# Side-chain replacements in a minibinder against an *Intestinibaculum porci* acetyltransferase

The site on this acetyltransferase from *Intestinibaculum porci* sets nonpolar side chains among many acidic ones. A binder has to cover the nonpolar surface while leaving the nearby carboxylates with water or a polar partner.

Target sequence: MSVRRVFQDPAGFAGVGDVRIETMVRHYDITLDQEFDDQDGLETRYILLLDDTLPVATCRLHLENEAKIERVSVLPAYQHQGLGSKLLQEAEAWLKELGYYHIVITSRDEAVGFYEKNGYKRMDKAPLDAGLFVCIYVEKELGE

Starting binder, 83 residues: MLTERQKKIKKIRKVILSPKGLKVEEVKKLLEEVENDLEVLIALLLYLYMYIKAFGKEDVSEEIKEVYREIAEKAKKKEEENQ

Computed backbone of the complex, before any changes:
């Protein structure tokens, strides 16, 4: 299993697209413009996990005053093998290198437990209606 | 704040990923607008790749696949020019 930090990386971005198409577009029957938004592109950072040459898991990093990890996606056949936790670890390491120590995630309700096992805590904040899903805010402070 | 390049990429995404389907004439118009900027041309190629991947090669017109190949060749030539 290899890890790729995707930024201004056409081949990596194509791999990110492959994972998100298979997990969100095909699995949940969502249109491409519902899955991909204005934050997607060559100027955005992603973590990509590969099994040899096959893209199998990805997440998106959004960088502002606070950093967000978004669109955590793992191919169904690769789920429940620790790849989601691996994505978080790699994203957190990169965000820390970039100077971000406070991470926010908008989590679907069924995934909150996964983030809590990875050191995230629920924020005292109303759930977010993201259109297709209702999301819960979780946060983590990274140590020095 | 969006740069002119970022505005072009946003337009590409809106056109290529539209739920109403994609016509070859729309792709050709985009190509004319962006062919002189390698980064934007690469973005066009990548979004078109995602469109073709999502719908499968059998459900995408041969004309769209031909324009995809044309865009790939133009991007290769432009990359060689930039050294």
């Amino acid at each position: 299993m290899s890890v790729r930090r995707v930024f201004q990386d056409p081949a990596g971005f194509a791999g990110v697209g492959d994972v998100r198409i298979e997990t969100m577009v095909r699995h949940y029957d969502i249109t491409l413009d519902q899955e991909f938004d204005d934050q997607d592109g060559l100027e955005t950072r992603y973590i990509l996990l590969l099994d040899d040459t096959l893209p199998v898991a990805t997440c998106r990093l959004h960088l502002e005053n606070e950093a967000k990890i978004e669109r955590v996606s793992v191919l169904p056949a690769y789920q429940h093998q620790g790849l989601g936790s691996k994505l978080l670890q790699e994203a957190e390491a990169w965000l820390k290198e970039l100077g971000y120590y406070h991470i926010v995630i908008t989590s679907r309700d069924e995934a909150v437990g996964f983030y809590e096992k990875n050191g995230y805590k629920r924020m005292d904040k109303a759930p977010l209606d993201a259109g297709l899903f209702v999301c819960i805010y979780v946060e983590k402070e990274l140590g020095e | 704040m969006l740069t002119e390049r970022q505005k072009k990429i946003k337009k590409i995404r809106k056109v290529i990923l539209s739920p109403k389907g994609l016509k070859v004439e729309e792709v050709k118009k985009l190509l004319e607008e962006v062919e002189n900027d390698l980064e934007v041309l690469i973005a066009l190629l990548l979004y078109l790749y995602m469109y073709i991947k999502a719908f499968g090669k059998e459900d995408v017109s041969e004309e769209i696949k031909e324009v995809y190949r044309e865009i790939a060749e133009k991007a290769k030539k432009k990359e060689e020019e930039n050294q």

All complexes described here are predictions, and effects on binding are inferred from their computed interface scores rather than measured.

In the starting model, binder helix 3 lies against target P10, F13, A14, D18 and I21, while helix 1 meets the target between L32 and D38. Each candidate is built from and compared with the template, the best design so far. All replacements are in the binder.

## 1. K53R

Binder K53, in helix 3, lies against target D18 and I21, forming a salt bridge with D18 and a backbone hydrogen bond to target R26. With arginine here, the candidate is inferior by the score.

R53 pairs with both D18 and E22 on the target, but loses the backbone bond and sits near the positive charge of R26. Elsewhere, binder K10 and R13 lose contact with target D38 and D37, respectively. In this template, those costs may outweigh the added salt bridge.

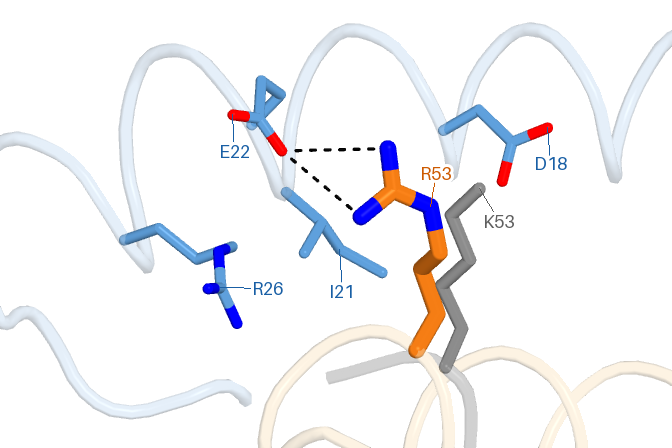
K53R beside target D18, I21, E22 and R26, with the old side chain in gray, the new one in orange and target residues in blue. The close-ups each come from a single predicted structure, whose polar contacts are dashed; the description keeps to bonds found in a majority of the models.

## 2. Y47M

Binder Y47, also in helix 3, hydrogen-bonds to the backbone of target D40. Methionine is predicted to diminish binding sharply.

The candidate cannot be placed reliably on the target. Methionine has neither the hydroxyl nor the rigid ring of tyrosine, and either loss could be responsible.

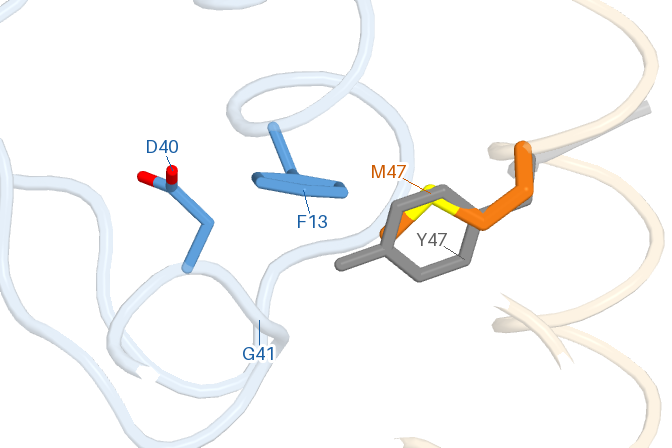
Y47M with target F13, D40 and G41.

## 3. I42F and L46M

Binder I42 touches target P10, and L46, a turn further along helix 3, rests against target P10, F13 and L42. Replacing them with phenylalanine and methionine is expected to hurt.

The modelled complex is too uncertain to assign new contacts. Both positions remain nonpolar, which suggests a problem of shape, although the two effects cannot be separated here.

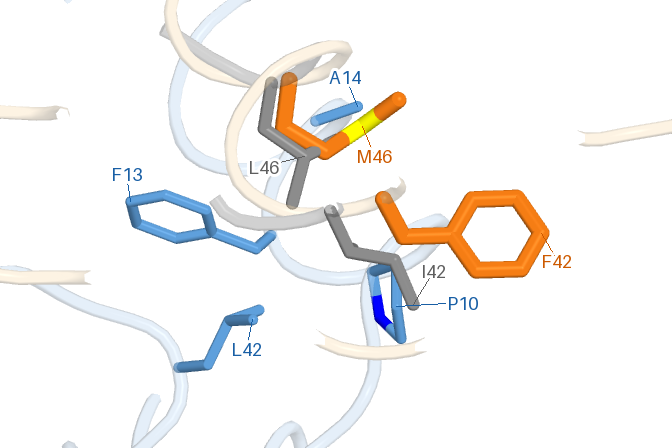
I42F and L46M near target P10, F13, A14 and L42.

## 4. L17R

In helix 1, binder L17 lies against target L32, D33 and F36. The arginine candidate is far inferior by the score.

No dependable binding arrangement emerges. Despite the acidic surroundings, leucine covers a largely nonpolar spot, where a charged group probably pays heavily for shedding its water.

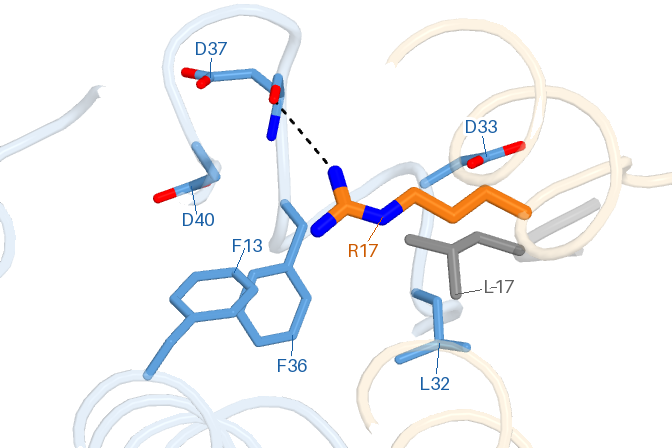
L17R among target residues including L32, D33 and F36.

## 5. K10N and L46M

Binder K10, in helix 1, forms a salt bridge with target D38, while binder L46 contacts target P10, F13 and L42. Introducing asparagine and methionine together is predicted to diminish binding greatly.

The binder's position becomes uncertain. Neutral asparagine cannot keep the salt bridge, but the accompanying methionine obscures how much that matters.

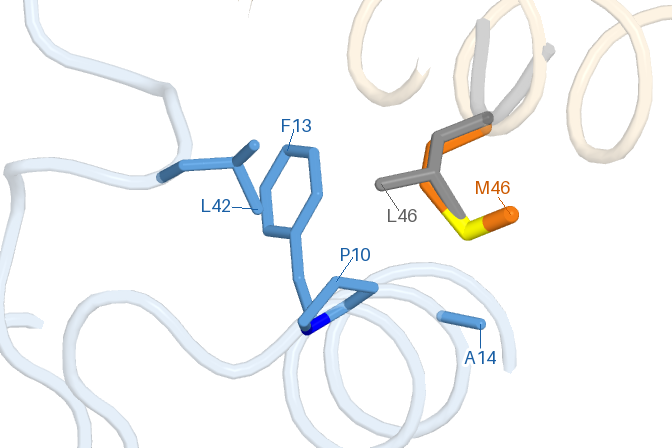
The L46M replacement with target P10, F13, A14 and L42.

## 6. L46M

This candidate changes only binder L46, the leucine against target P10, F13 and L42. On its own, methionine is expected to hurt considerably.

Again the prediction offers no trustworthy complex. Branched leucine probably fits this patch better than a flexible, unbranched chain. L46M could therefore account for candidates 3 and 5, leaving the individual effects of I42F and K10N unknown.

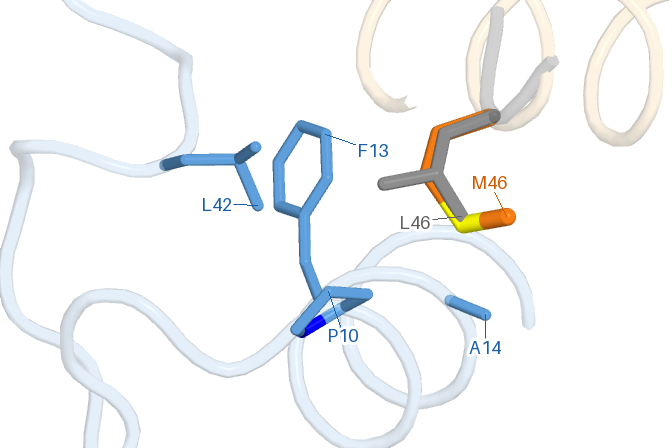
L46M facing target P10, F13, A14 and L42.

## 7. K10F and K53H

Binder K10 and K53 form salt bridges with target D38 and D18, respectively. With phenylalanine and histidine in their places, the design is markedly inferior by the score.

Its contacts cannot be read with confidence. Phenylalanine is uncharged and histidine mostly so at neutral pH, so the pair likely gives up attraction to two acidic parts of the site.

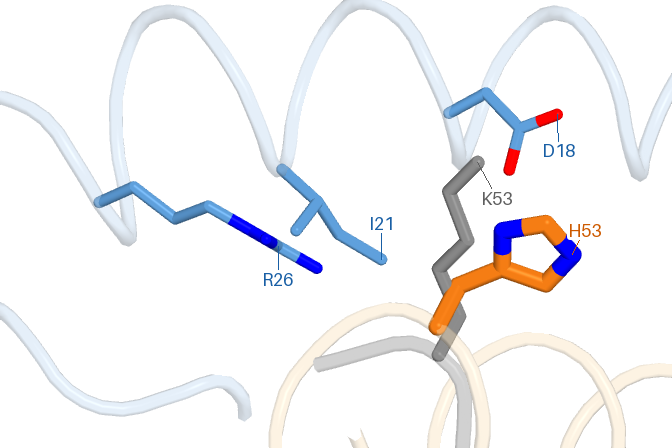
K53H next to target D18, I21 and R26.

## 8. M50N and A54W

In helix 3, binder M50 reaches target F13, I21 and F36. Binder A54 touches target I21 and L32, and its backbone hydrogen-bonds to target R26. The double replacement is predicted to diminish binding severely.

No convincing placement is found. Asparagine puts a polar amide into a nonpolar pocket, and tryptophan may be too bulky for the space alanine occupies. Either could explain the result.

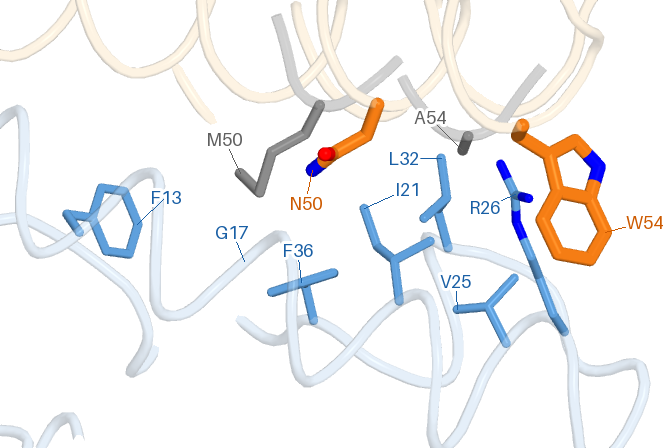
M50N and A54W amid target residues including F13, I21, R26, L32 and F36.

## 9. M50F

Binder M50, lying among target F13, I21 and F36, now becomes phenylalanine. This is predicted to boost binding strongly, and the candidate becomes the template.

F50 keeps those partners and adds target G17. Glycine's lack of a side chain leaves a hollow on the target helix, which a flat ring plausibly fills better than methionine. Binder L46 also shifts from target F13 to A14. The hydrogen bonds from binder Y47 to target D40 and from binder K53 to target R26 disappear, so neither seems essential in this setting.

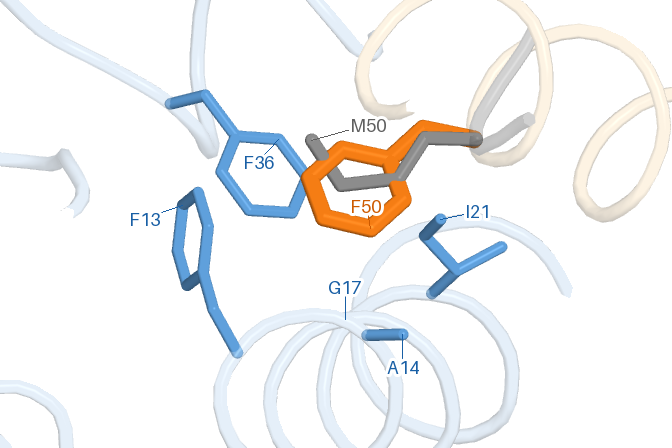
M50F with target F13, A14, G17, I21 and F36.

## 10. R13Y

In the new template, binder R13 of helix 1 touches target D37, forms a salt bridge with D38 and hydrogen-bonds to the backbone of F36. Tyrosine here is expected to hurt substantially.

The model no longer settles on a reliable complex. A neutral phenol is probably a poor substitute for arginine's charge and multiple hydrogen-bond donors beside this acidic loop.

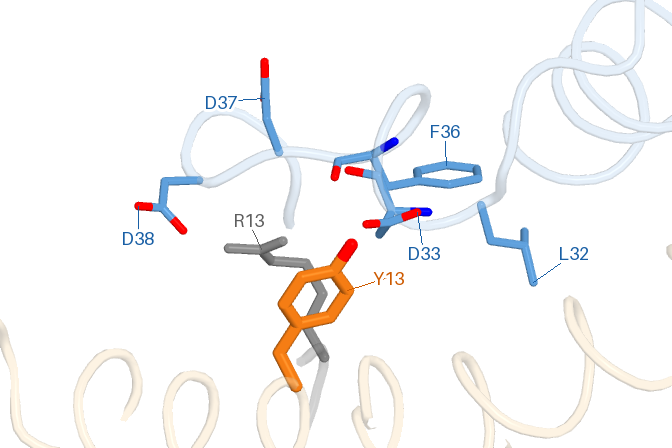
R13Y overlaid on the template's pose, near target F36, D37 and D38.

## 11. R13Q and Y49E

Glutamine replaces binder R13 at the same target loop. Glutamate replaces binder Y49 of helix 3, which touches target A14 and hydrogen-bonds to D18. By the score, this candidate is much inferior.

Its binding geometry is unresolved. Glutamine cannot form the salt bridge to target D38, and glutamate would bring negative charge toward target D18. Both may contribute.

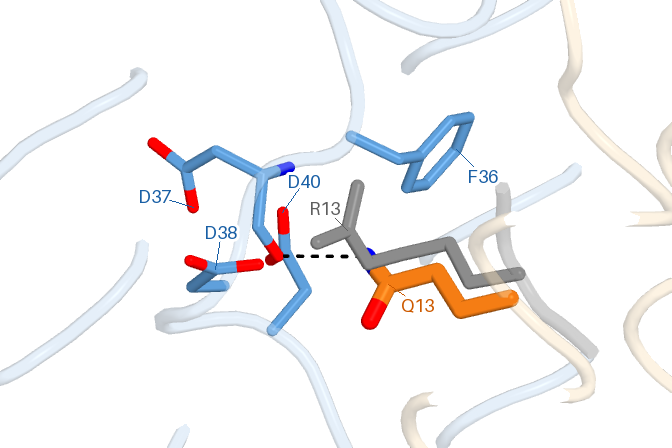
R13Q beside target F36, D37, D38 and D40.

## 12. A43S and K53Y

Binder A43, in helix 3, has no consistent target contact, whereas binder K53 still pairs with target D18 and touches I21. Serine and tyrosine at these positions are predicted to diminish binding steeply.

No new contacts can be assigned reliably. Loss of the positive charge beside target D18 is a plausible cause, though serine could also destabilize the binder's helix.

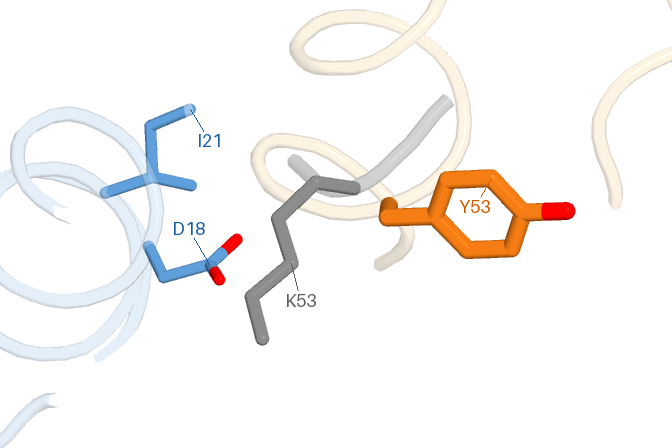
K53Y superimposed on the template's pose, with target D18 and I21.

## 13. L46T

Binder L46 now rests against target P10, A14 and L42. Shortening it to threonine is expected to hurt a great deal.

T46 touches only target F13, and binder Y49 loses contact with target A14. The smaller, partly polar side chain apparently cannot span the surface that leucine covers.

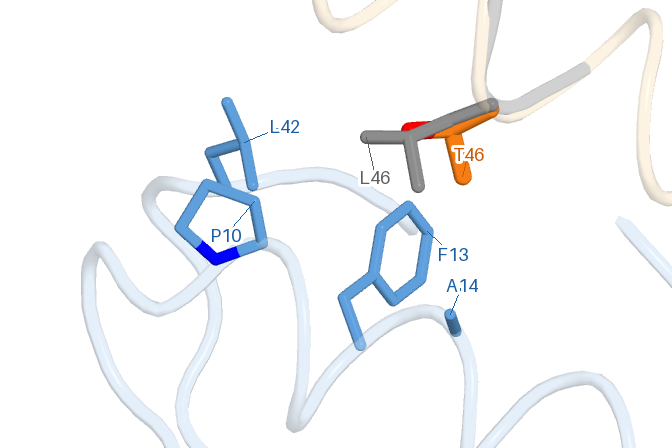
L46T near target P10, F13, A14 and L42.

## 14. I42E and E79I

Binder I42 contacts target P10, while binder E79, in helix 4, has no lasting contact with the target. Exchanging their residue types leaves the design far inferior by the score.

Neither new side chain engages the target steadily. Glutamate likely suits the nonpolar proline ring poorly, but an effect of E79I on the binder's fold cannot be excluded.

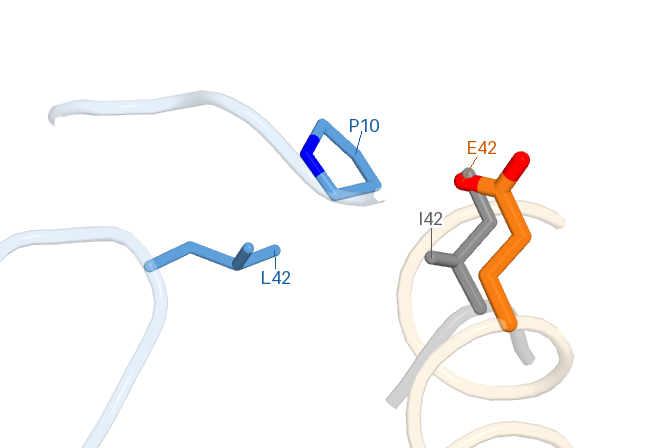
I42E with target P10 and L42.

## 15. P19K and L46K

Binder P19 sits in a loop against target D33, and binder L46 covers target P10, A14 and L42. Lysine at both positions is predicted to diminish binding heavily.

The complex is poorly defined. A charge on the nonpolar patch is a reasonable suspect, given the methionine and threonine results at position 46, although P19K is not tested alone.

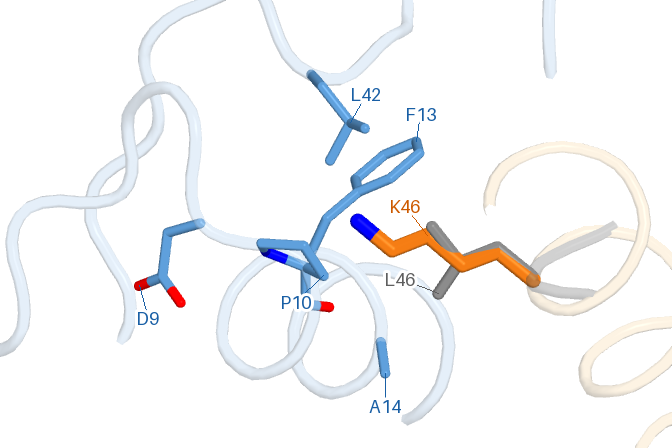
L46K laid onto the template's pose, with target D9, P10, F13, A14 and L42.

## 16. F50V

The ring of binder F50 contacts target F13, G17, I21 and F36. Valine in its place is expected to hurt badly.

V50 reaches only target I21 and F36. Binder K53 regains its backbone bond to target R26 but loses its salt bridge with D18. Binder L46 moves from target A14 back to F13, and binder I42 picks up target L42. These adjustments seem unable to compensate for an underfilled pocket.

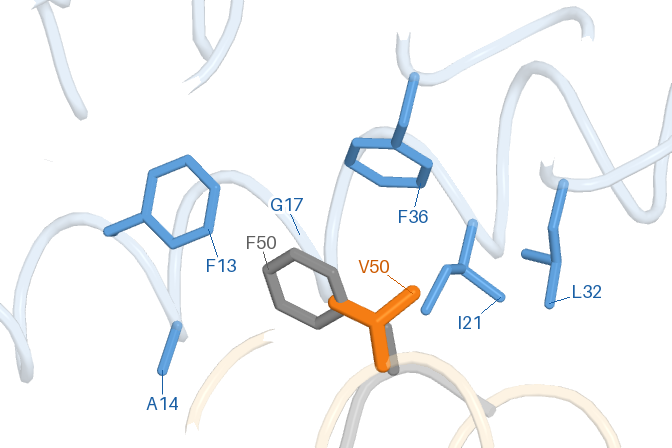
F50V among target residues including F13, G17, I21 and F36.

## 17. F50Y and K53R

Tyrosine replaces binder F50 among target F13, G17, I21 and F36, and arginine replaces binder K53 beside target D18 and I21. The candidate is superior by the score, and both replacements are kept.

Y50 preserves the ring's contacts and adds hydrogen bonds to the backbone of target F13 and G17, which may repay the cost of burying a hydroxyl. R53 bridges target D18 and E22 and touches I21, although it lies near the like charge of R26. Binder L46 and Y47 gain contact with target F13, and binder R13 adds a hydrogen bond to the backbone of target D37.

Since K53R alone is unfavorable in candidate 1, tyrosine may supply the gain. The templates differ, however, and F50Y is not isolated, so the credit belongs to the pair.

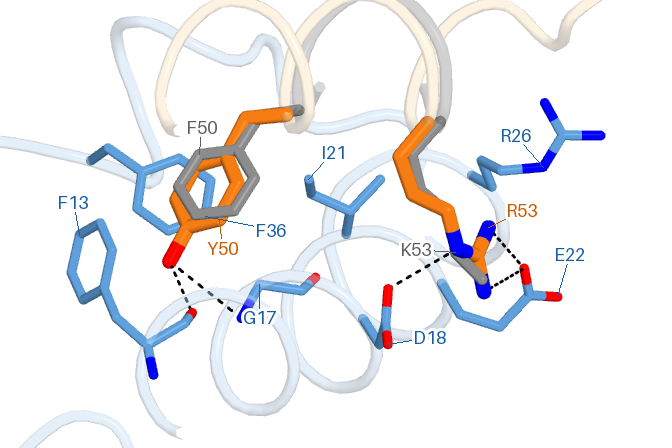
F50Y and K53R with target F13, G17, D18, I21, E22, R26 and F36.

## The final design and what the target favors

Candidate 17 is the best design overall. It differs from the start by M50Y and K53R, is far superior to it by the score, and has a confidently predicted interface.

Final sequence: MLTERQKKIKKIRKVILSPKGLKVEEVKKLLEEVENDLEVLIALLLYLYYYIRAFGKEDVSEEIKEVYREIAEKAKKKEEENQ

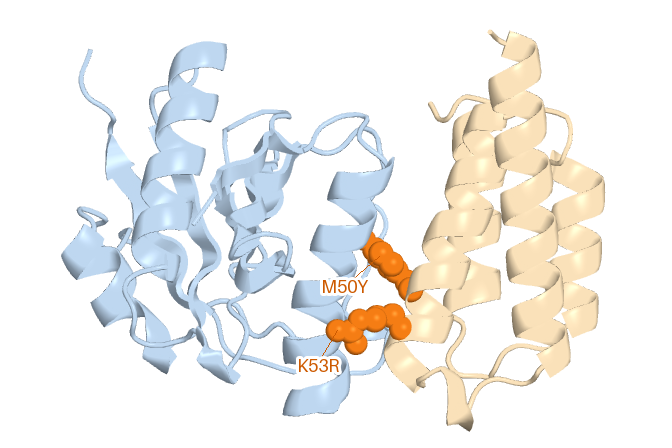
The whole final complex, with the target in pale blue, the binder in pale orange and the changed side chains, Y50 and R53, as orange spheres.

The predictions favor an aromatic ring at binder position 50, lying over target G17 between F13, I21 and F36. Phenylalanine gives the clearest single gain, and tyrosine combined with R53 improves on it. Leucine is preferred at binder position 46, and the nonpolar contacts of binder L17 and, less certainly, I42 appear worth keeping.

Around this core, the models favor positive side chains with specific acidic partners: binder R13, and possibly K10, at target D38, and lysine or arginine at position 53 facing target D18. They also favor retaining binder Y47, while support for Y49 and the small A54 comes only from paired replacements.

The predictions argue against shrinking the side chains at binder positions 46 and 50, exchanging L46 for methionine, placing charge on nonpolar patches, and removing the positive charges that meet the target's carboxylates.